Designing a minibinder against a ParE-like toxin

The chemical problem at this site is a surface that mixes oily and charged side chains. Tryptophan, phenylalanine and valine lie among glutamates, aspartates and lysine, mostly on helices, with a stretch of strand alongside. A binder has to cover nonpolar surface without leaving polar groups stripped of water and short of partners.

The target is a ParE-like toxin from a type II ParDE toxin-antitoxin system of Lacibacter, possibly just one domain of it: MAFKLIVRSDVWTDVESAVDWYDHEVSGLGQRFFHSFEESAKKIVQNPYHYSFITKNVRRCPIKRFPYSILYITEESNIFILAVINRRRSNAYIRKRVK

The starting design is a 94-residue minibinder: MREDWDYEFSLALAEEMFRHNPDSFFALYRRAGSARILRIFVEVLEERVRRGPLSEEERERLRGRVEEVLRETEGRFPEEREALRRFYRRYLER

Computed backbone of the complex, before any changes:
Amino acid sequence: MAFKLIVRSDVWTDVESAVDWYDHEVSGLGQRFFHSFEESAKKIVQNPYHYSFITKNVRRCPIKRFPYSILYITEESNIFILAVINRRRSNAYIRKRVK
Amino acid sequence: MREDWDYEFSLALAEEMFRHNPDSFFALYRRAGSARILRIFVEVLEERVRRGPLSEEERERLRGRVEEVLRETEGRFPEEREALRRFYRRYLER
Repeated sequence: MAFKLIVRSDVWTDVESAVDWYDHEVSGLGQRFFHSFEESAKKIVQNPYHYSFITKNVRRCPIKRFPYSILYITEESNIFILAVINRRRSNAYIRKRVK
Repeated sequence: MREDWDYEFSLALAEEMFRHNPDSFFALYRRAGSARILRIFVEVLEERVRRGPLSEEERERLRGRVEEVLRETEGRFPEEREALRRFYRRYLER
């Protein structure tokens, strides 16, 4: 494996919040969100430079079928997952989360 | 081949989640929707007990979480559910 994935601890809270939200909408939908998150994380590891920058050195990988994205950076052989956020979040919020 | 990598990636991700944010791990994995998810849940817990004994507080917390998963998976995923029941009997049932 060429790249090591490192996930910031507050990202797990992001994911849990989305899963809880979707499970309240439709039973089982949260698990589908989690699966899509995992698939996106796999795609990042498989091709870390594929996705476009949203600011400075931060890239955005969309989570398929859901209005969420994974924000990450690459440094040497590491990938740092910085946030999982809803597309509707403001640029100010995004800048705060990736600092 | 690819399936093995996919599983190992998911397992590593779940172990990392449990290590750094166990509340989120339980929230995400307690409602197992597939044999794969349940298997990962069990393997993460098995790895925890390999690292050392459970404190009384940990045991009580795990007991409640595992009992919930056993209720939610009744009649489904017989192999994985049986592995979870063995874990429960060995480490949590008192």

Every structure and binding effect described here comes from computation, and none from measurement. Each candidate is built from the incumbent, the best design so far, and compared with it.

Candidate 1. The swap is M to A at position 17, in the binder's first helix, where methionine lies against target W12 and F34. Predicted binding is better than that of the starting design, so this becomes the incumbent. Alanine still touches W12 but gives up F34. Meanwhile binder L28 gains contact with target W12 and E16, and binder R31 forms a salt bridge with target D23. The smaller side chain probably lets the second helix settle closer.

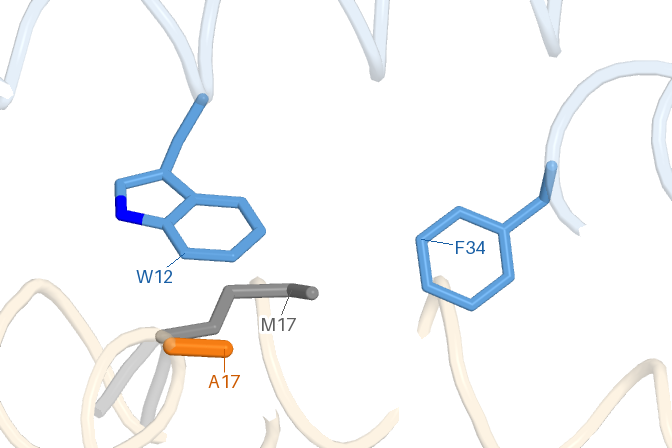
M to A at position 17 beside target W12 and F34, with the old side chain gray, the new one orange and target residues blue. In every panel, a dashed line is a polar contact in that particular model; only those that persist from model to model count as bonds in the text.

Candidate 2. Next is S to K at position 24, in the second helix, where serine hydrogen-bonds to target E16. In a word, the prediction is worse, and serine stays. Lysine makes a salt bridge with that glutamate and leans on target W12. An exposed ion pair may not repay the cost of confining such a long, flexible side chain.

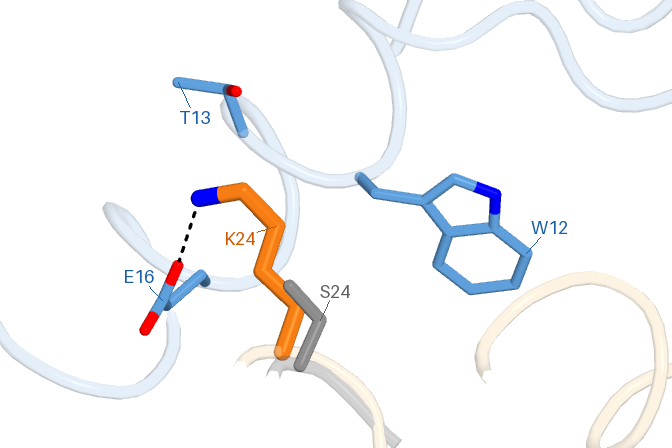
S to K at position 24, with target W12, T13 and E16.

Candidate 3. The swap is Y to L at position 29, where the second helix rests a tyrosine on target F34. With this change the complex is expected to form far less readily, and the incumbent holds. The variant cannot be placed reliably on the target, so there are no new contacts to read. Leucine is also hydrophobic, which suggests that the ring's shape or reach matters.

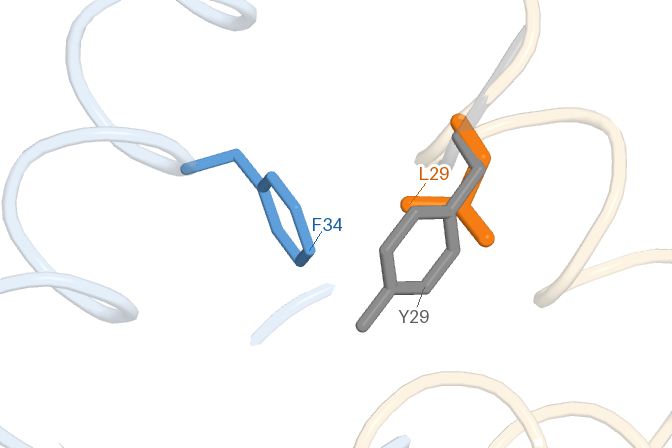
Y to L at position 29, with target F34.

Candidate 4. Here the swap is F to H at position 9, a first-helix residue nestled among target L5, A41, K42 and V45. It greatly weakens predicted binding and is dropped. Histidine keeps K42 and V45 but loses L5 and A41. Elsewhere, binder S10 gains a hydrogen bond to target K42 and binder E16 meets target W12, without making up the difference. A smaller, polar ring seems a poor filling for this largely oily patch.

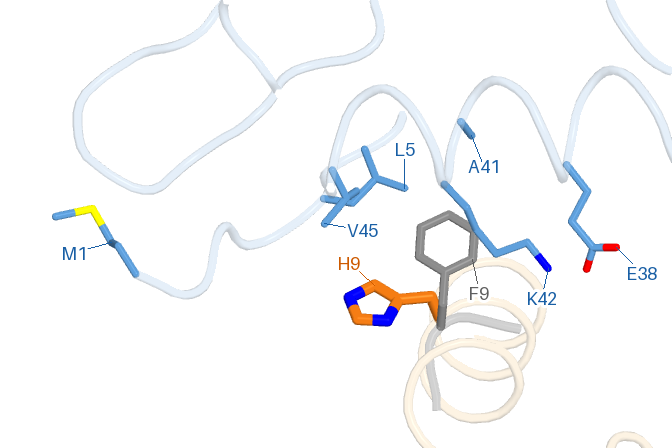
F to H at position 9, with target L5, A41, K42 and V45.

Candidate 5. This one combines L to D at position 13, L to F at position 28 and R to K at position 31. Binder L13 touches target W12 and E38, while L28 covers target W12, V15, E16 and F34. Binder R31 lies on target V19 and pairs with D20 and D23. The combination is predicted to hinder binding severely and is discarded. No dependable bound arrangement emerges. Aspartate near target E38 could be repelled, and phenylalanine could crowd its neighbors, but the blame cannot be assigned.

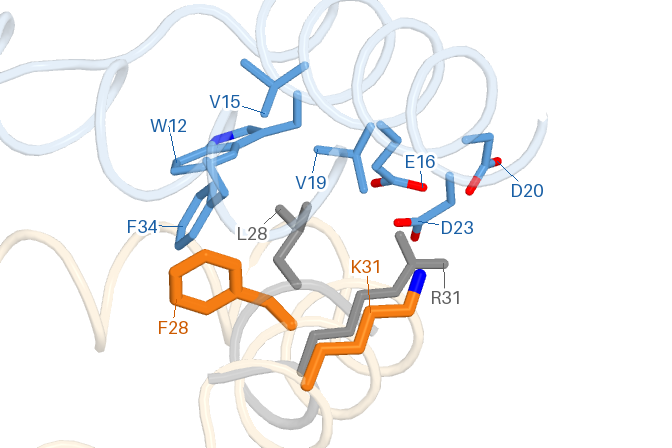
L to F at position 28 and R to K at position 31, overlaid on the earlier design's pose, with target W12, V15, D20, D23 and F34.

Candidate 6. The swap is L to V at position 13, the first-helix leucine against target W12 and E38. It is classed as strongly affinity-reducing in the model, so leucine remains. Valine only grazes target L5, W12, F34 and E38, and binder L28 slips off target V15. Valine is probably too short to fill the space, and its branching near the backbone suits a helix less well.

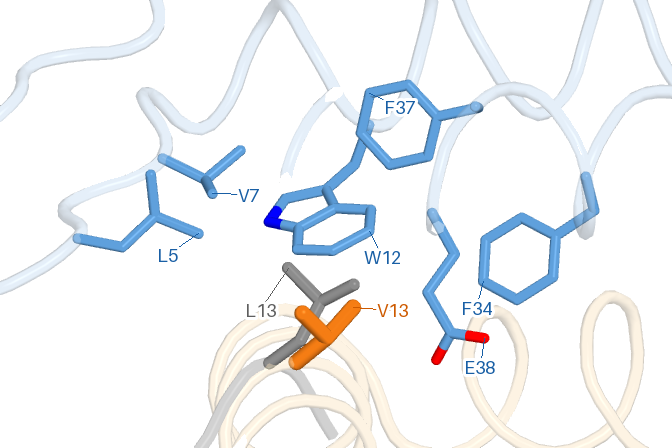
L to V at position 13, with target L5, W12, F34 and E38.

Candidate 7. Now comes H to L at position 20, where the first helix sets a histidine against target S9 and W12. Predicted binding is far worse than that of the incumbent, which stays. The model finds no trustworthy way to dock the variant. A plausible reading is that this spot needs a side chain capable of hydrogen bonding.

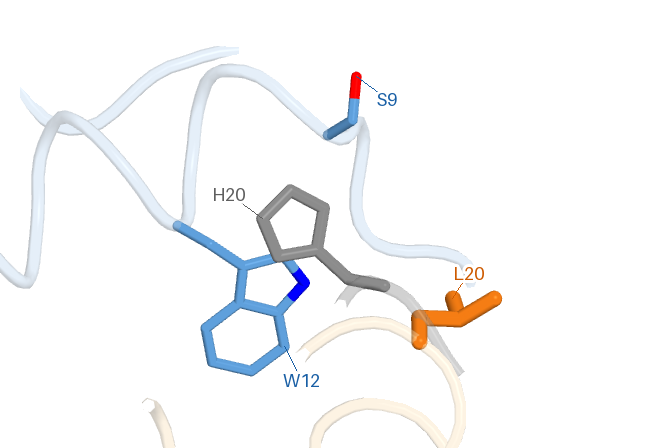
H to L at position 20, overlaid on the earlier design's pose, with target S9 and W12.

Candidate 8. The swap is F to K at position 9, replacing the ring that contacts target L5, A41, K42 and V45. The computed verdict, in brief, is much worse, and phenylalanine is kept. The variant's position on the target is uncertain. Lysine would bring a charge into a nonpolar patch, close to the like charge of target K42. As with histidine, the loss of a large hydrophobic ring is the likely problem.

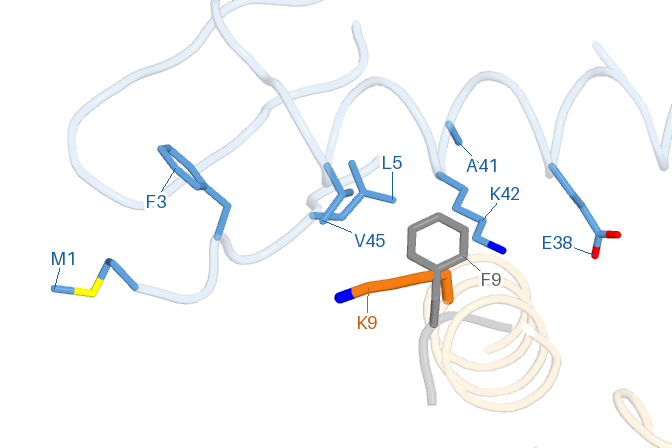
F to K at position 9, with target L5, A41, K42 and V45.

Candidate 9. This swap is E to S at position 16, a first-helix glutamate that only brushes target L5, V7 and W12. The complex is expected to form about as readily as before, so the incumbent is unchanged. Serine touches and hydrogen-bonds to target W12, and binder H20 bonds to the backbone of target S9. However, binder R31 loses its salt bridge with target D23. The gains and the loss may roughly cancel.

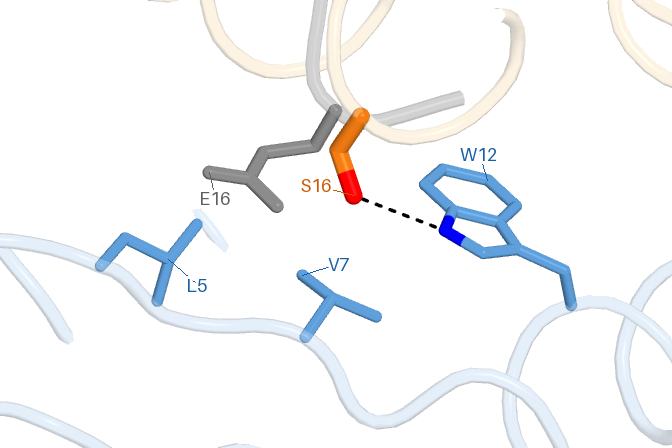
E to S at position 16, with target L5, V7 and W12.

Candidate 10. The swap is E to Q at position 16, the same glutamate at the fringe of target L5, V7 and W12. It strengthens predicted binding and gives a new incumbent. Glutamine hydrogen-bonds to the backbone of target L5 and V7. Its amide can both donate and accept, which suits a strand edge, whereas charged glutamate only accepts and serine is probably too short to reach.

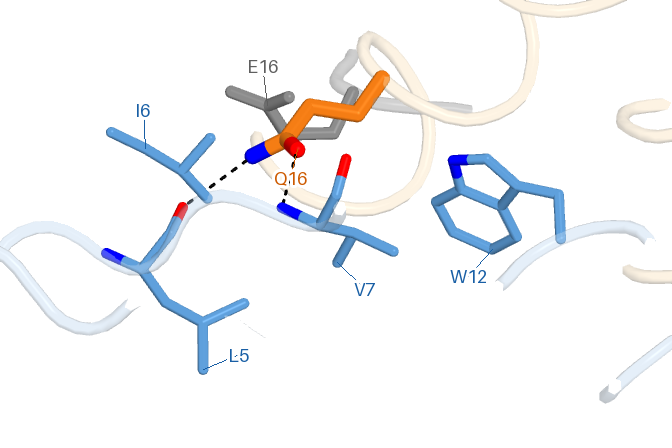
E to Q at position 16, with target L5, I6, V7 and W12.

Candidate 11. This candidate makes S to G at position 10, Q to K at position 16 and Y to L at position 29. Binder S10 hydrogen-bonds to target E38, Q16 holds the backbone of target L5 and V7, and Y29 meets target F34. For this binder, the set is predicted to hinder binding heavily, and none of it is kept. No credible complex appears. The swap at position 29 was already very damaging alone, so little can be concluded about the others.

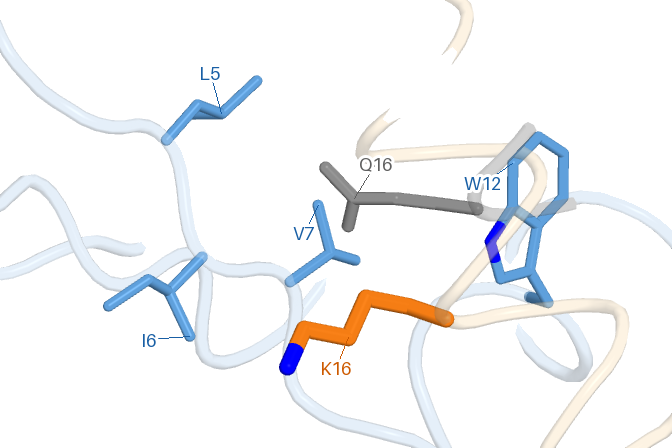
Q to K at position 16, with target L5, I6, V7 and W12.

Candidate 12. The swap is A to M at position 17, putting methionine back where alanine touches target W12. The model classes it as affinity-reducing, and alanine stays. Methionine regains target F34, and binder L28 makes a backbone hydrogen bond to target Q31, but L28 comes away from target W12 and E16. This mirrors the first candidate and supports the idea that bulk here obstructs a neighbor's fit.

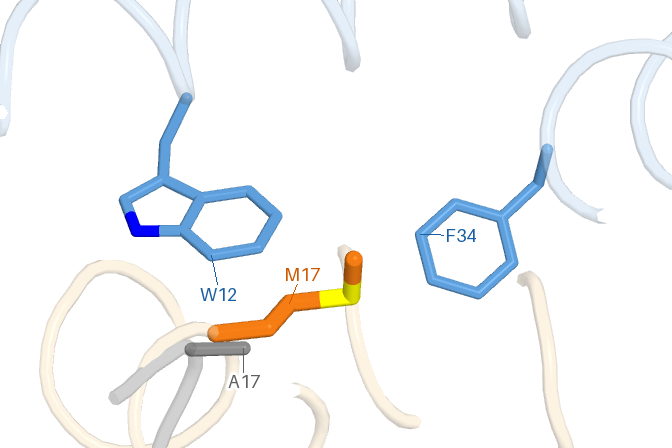
A to M at position 17, with target W12 and F34.

Candidate 13. Here the swap is L to I at position 28, where the second helix meets target W12, V15, E16, V19 and F34. Predicted binding is on par with that of the incumbent, which is retained. Isoleucine lets go of V19, keeps the rest and adds a backbone hydrogen bond to target Q31. Binder Q16 and A27 also pick up target W12 and E16, respectively. The patch seems to accept either isomer.

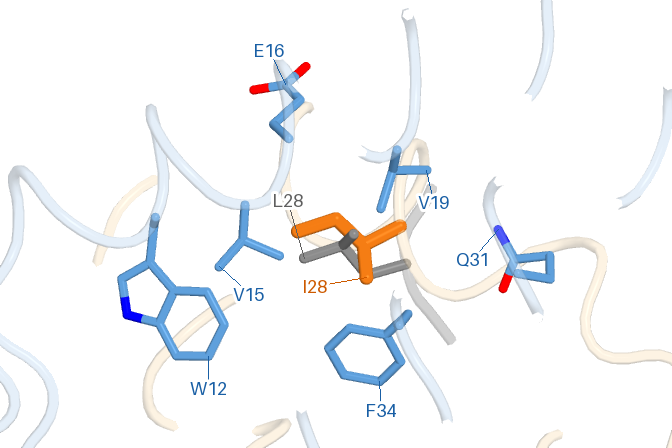
L to I at position 28, with target W12, V15, E16, V19, Q31 and F34.

Candidate 14. This one joins F to E at position 9, H to D at position 20 and L to F at position 28. Binder F9 occupies the patch around target L5 and V45, H20 bonds to target S9 and touches W12, and L28 spans the surface around target V15 and F34. Summed up, the prediction is far worse, and the incumbent stands. The variant has no convincing placement. A carboxylate at position 9 would probably be costly, given the earlier polar swaps there, but no single change is isolated.

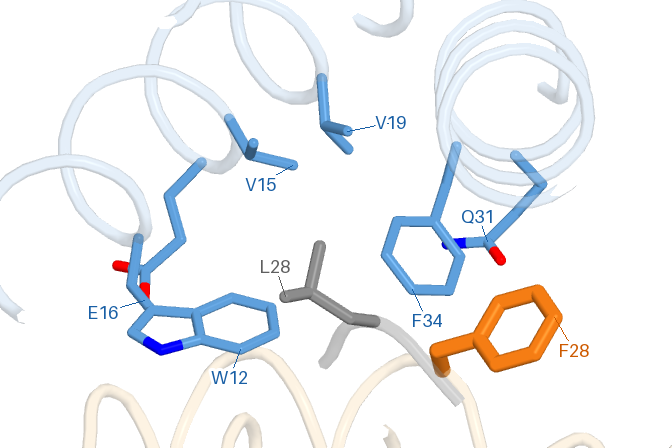
L to F at position 28, overlaid on the earlier design's pose, with target W12, V15, V19 and F34.

Candidate 15. The swaps are H to Q at position 20, L to I at position 28 and V to A at position 49. Binder H20 engages target S9 and W12, L28 covers the patch around target V15 and F34, and V49, in the third helix, has no lasting target contact. The complex is expected to form more readily, and all the swaps pass into a new incumbent. Q20 hydrogen-bonds to target W12 and the backbone of V7 while resting on S9. I28 touches target V15, E16 and F34. Binder N21 and S24 gain target W12, and N21 bonds to target T13, although binder W5 loses target V45 and L13 loses target E38. Since isoleucine alone was neutral, the polar network around Q20 is a tempting explanation, but its share is untested.

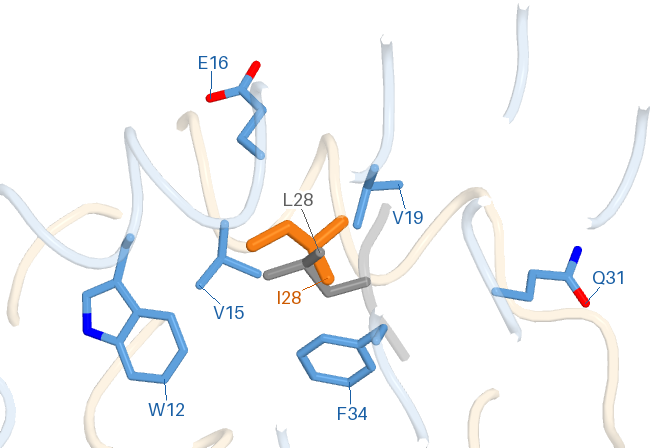
L to I at position 28, with target V15, E16 and F34.

Candidate 16. This candidate brings E to I at position 15, A to G at position 27 and G to T at position 33. Binder E15 has no persistent target contact, A27 sits against target E16, and G33, in a loop, skims target Q31. The set leaves predicted binding about unchanged and is not adopted. I15 stays clear of the target, G27 nearly loses target E16, and T33 settles on target Q31. Binder Q20 gains a backbone hydrogen bond to target S9, while R31 loses its bridge to target D23. These small changes may offset one another.

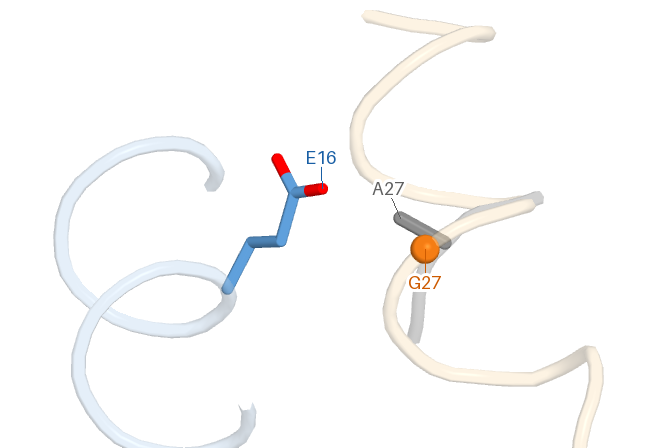
A to G at position 27, with target E16.

The best design overall is candidate 15, which carries A17, Q16, Q20, I28 and A49. Its modelled interface is confident, and it is predicted to bind far better than the starting design.

Its sequence is: MREDWDYEFSLALAEQAFRQNPDSFFAIYRRAGSARILRIFVEVLEERARRGPLSEEERERLRGRVEEVLRETEGRFPEEREALRRFYRRYLER

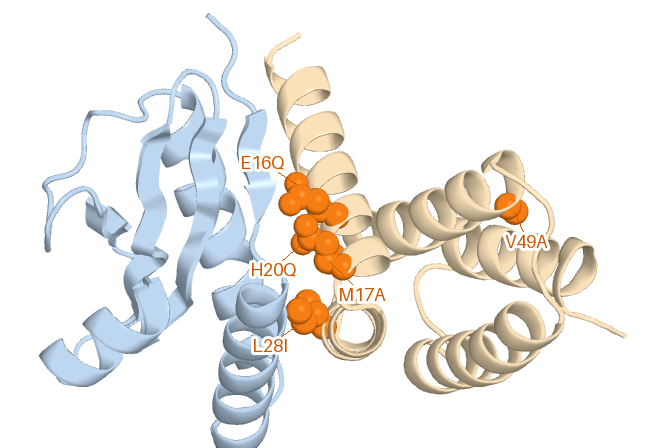
The final complex, with the target pale blue, the binder pale orange and side chains that differ from the start as orange spheres.

For this target, the predictions favor hydrophobic anchors of the proper size: binder F9 among target L5, A41, K42 and V45, L13 against target W12, and Y29 on target F34. Leucine or isoleucine suits position 28, and position 17 does better small. Along the target's strand, they favor a neutral amide at binder position 16, and probably at position 20, to pair with exposed backbone. Binder D6 with target K42, and binder R31 with target D20 and D23, supply salt bridges, though neither was tested alone. The predictions argue against polar or charged residues at position 9, valine at 13, methionine at 17, leucine at 20 or 29, and lysine in place of the short serine at 24.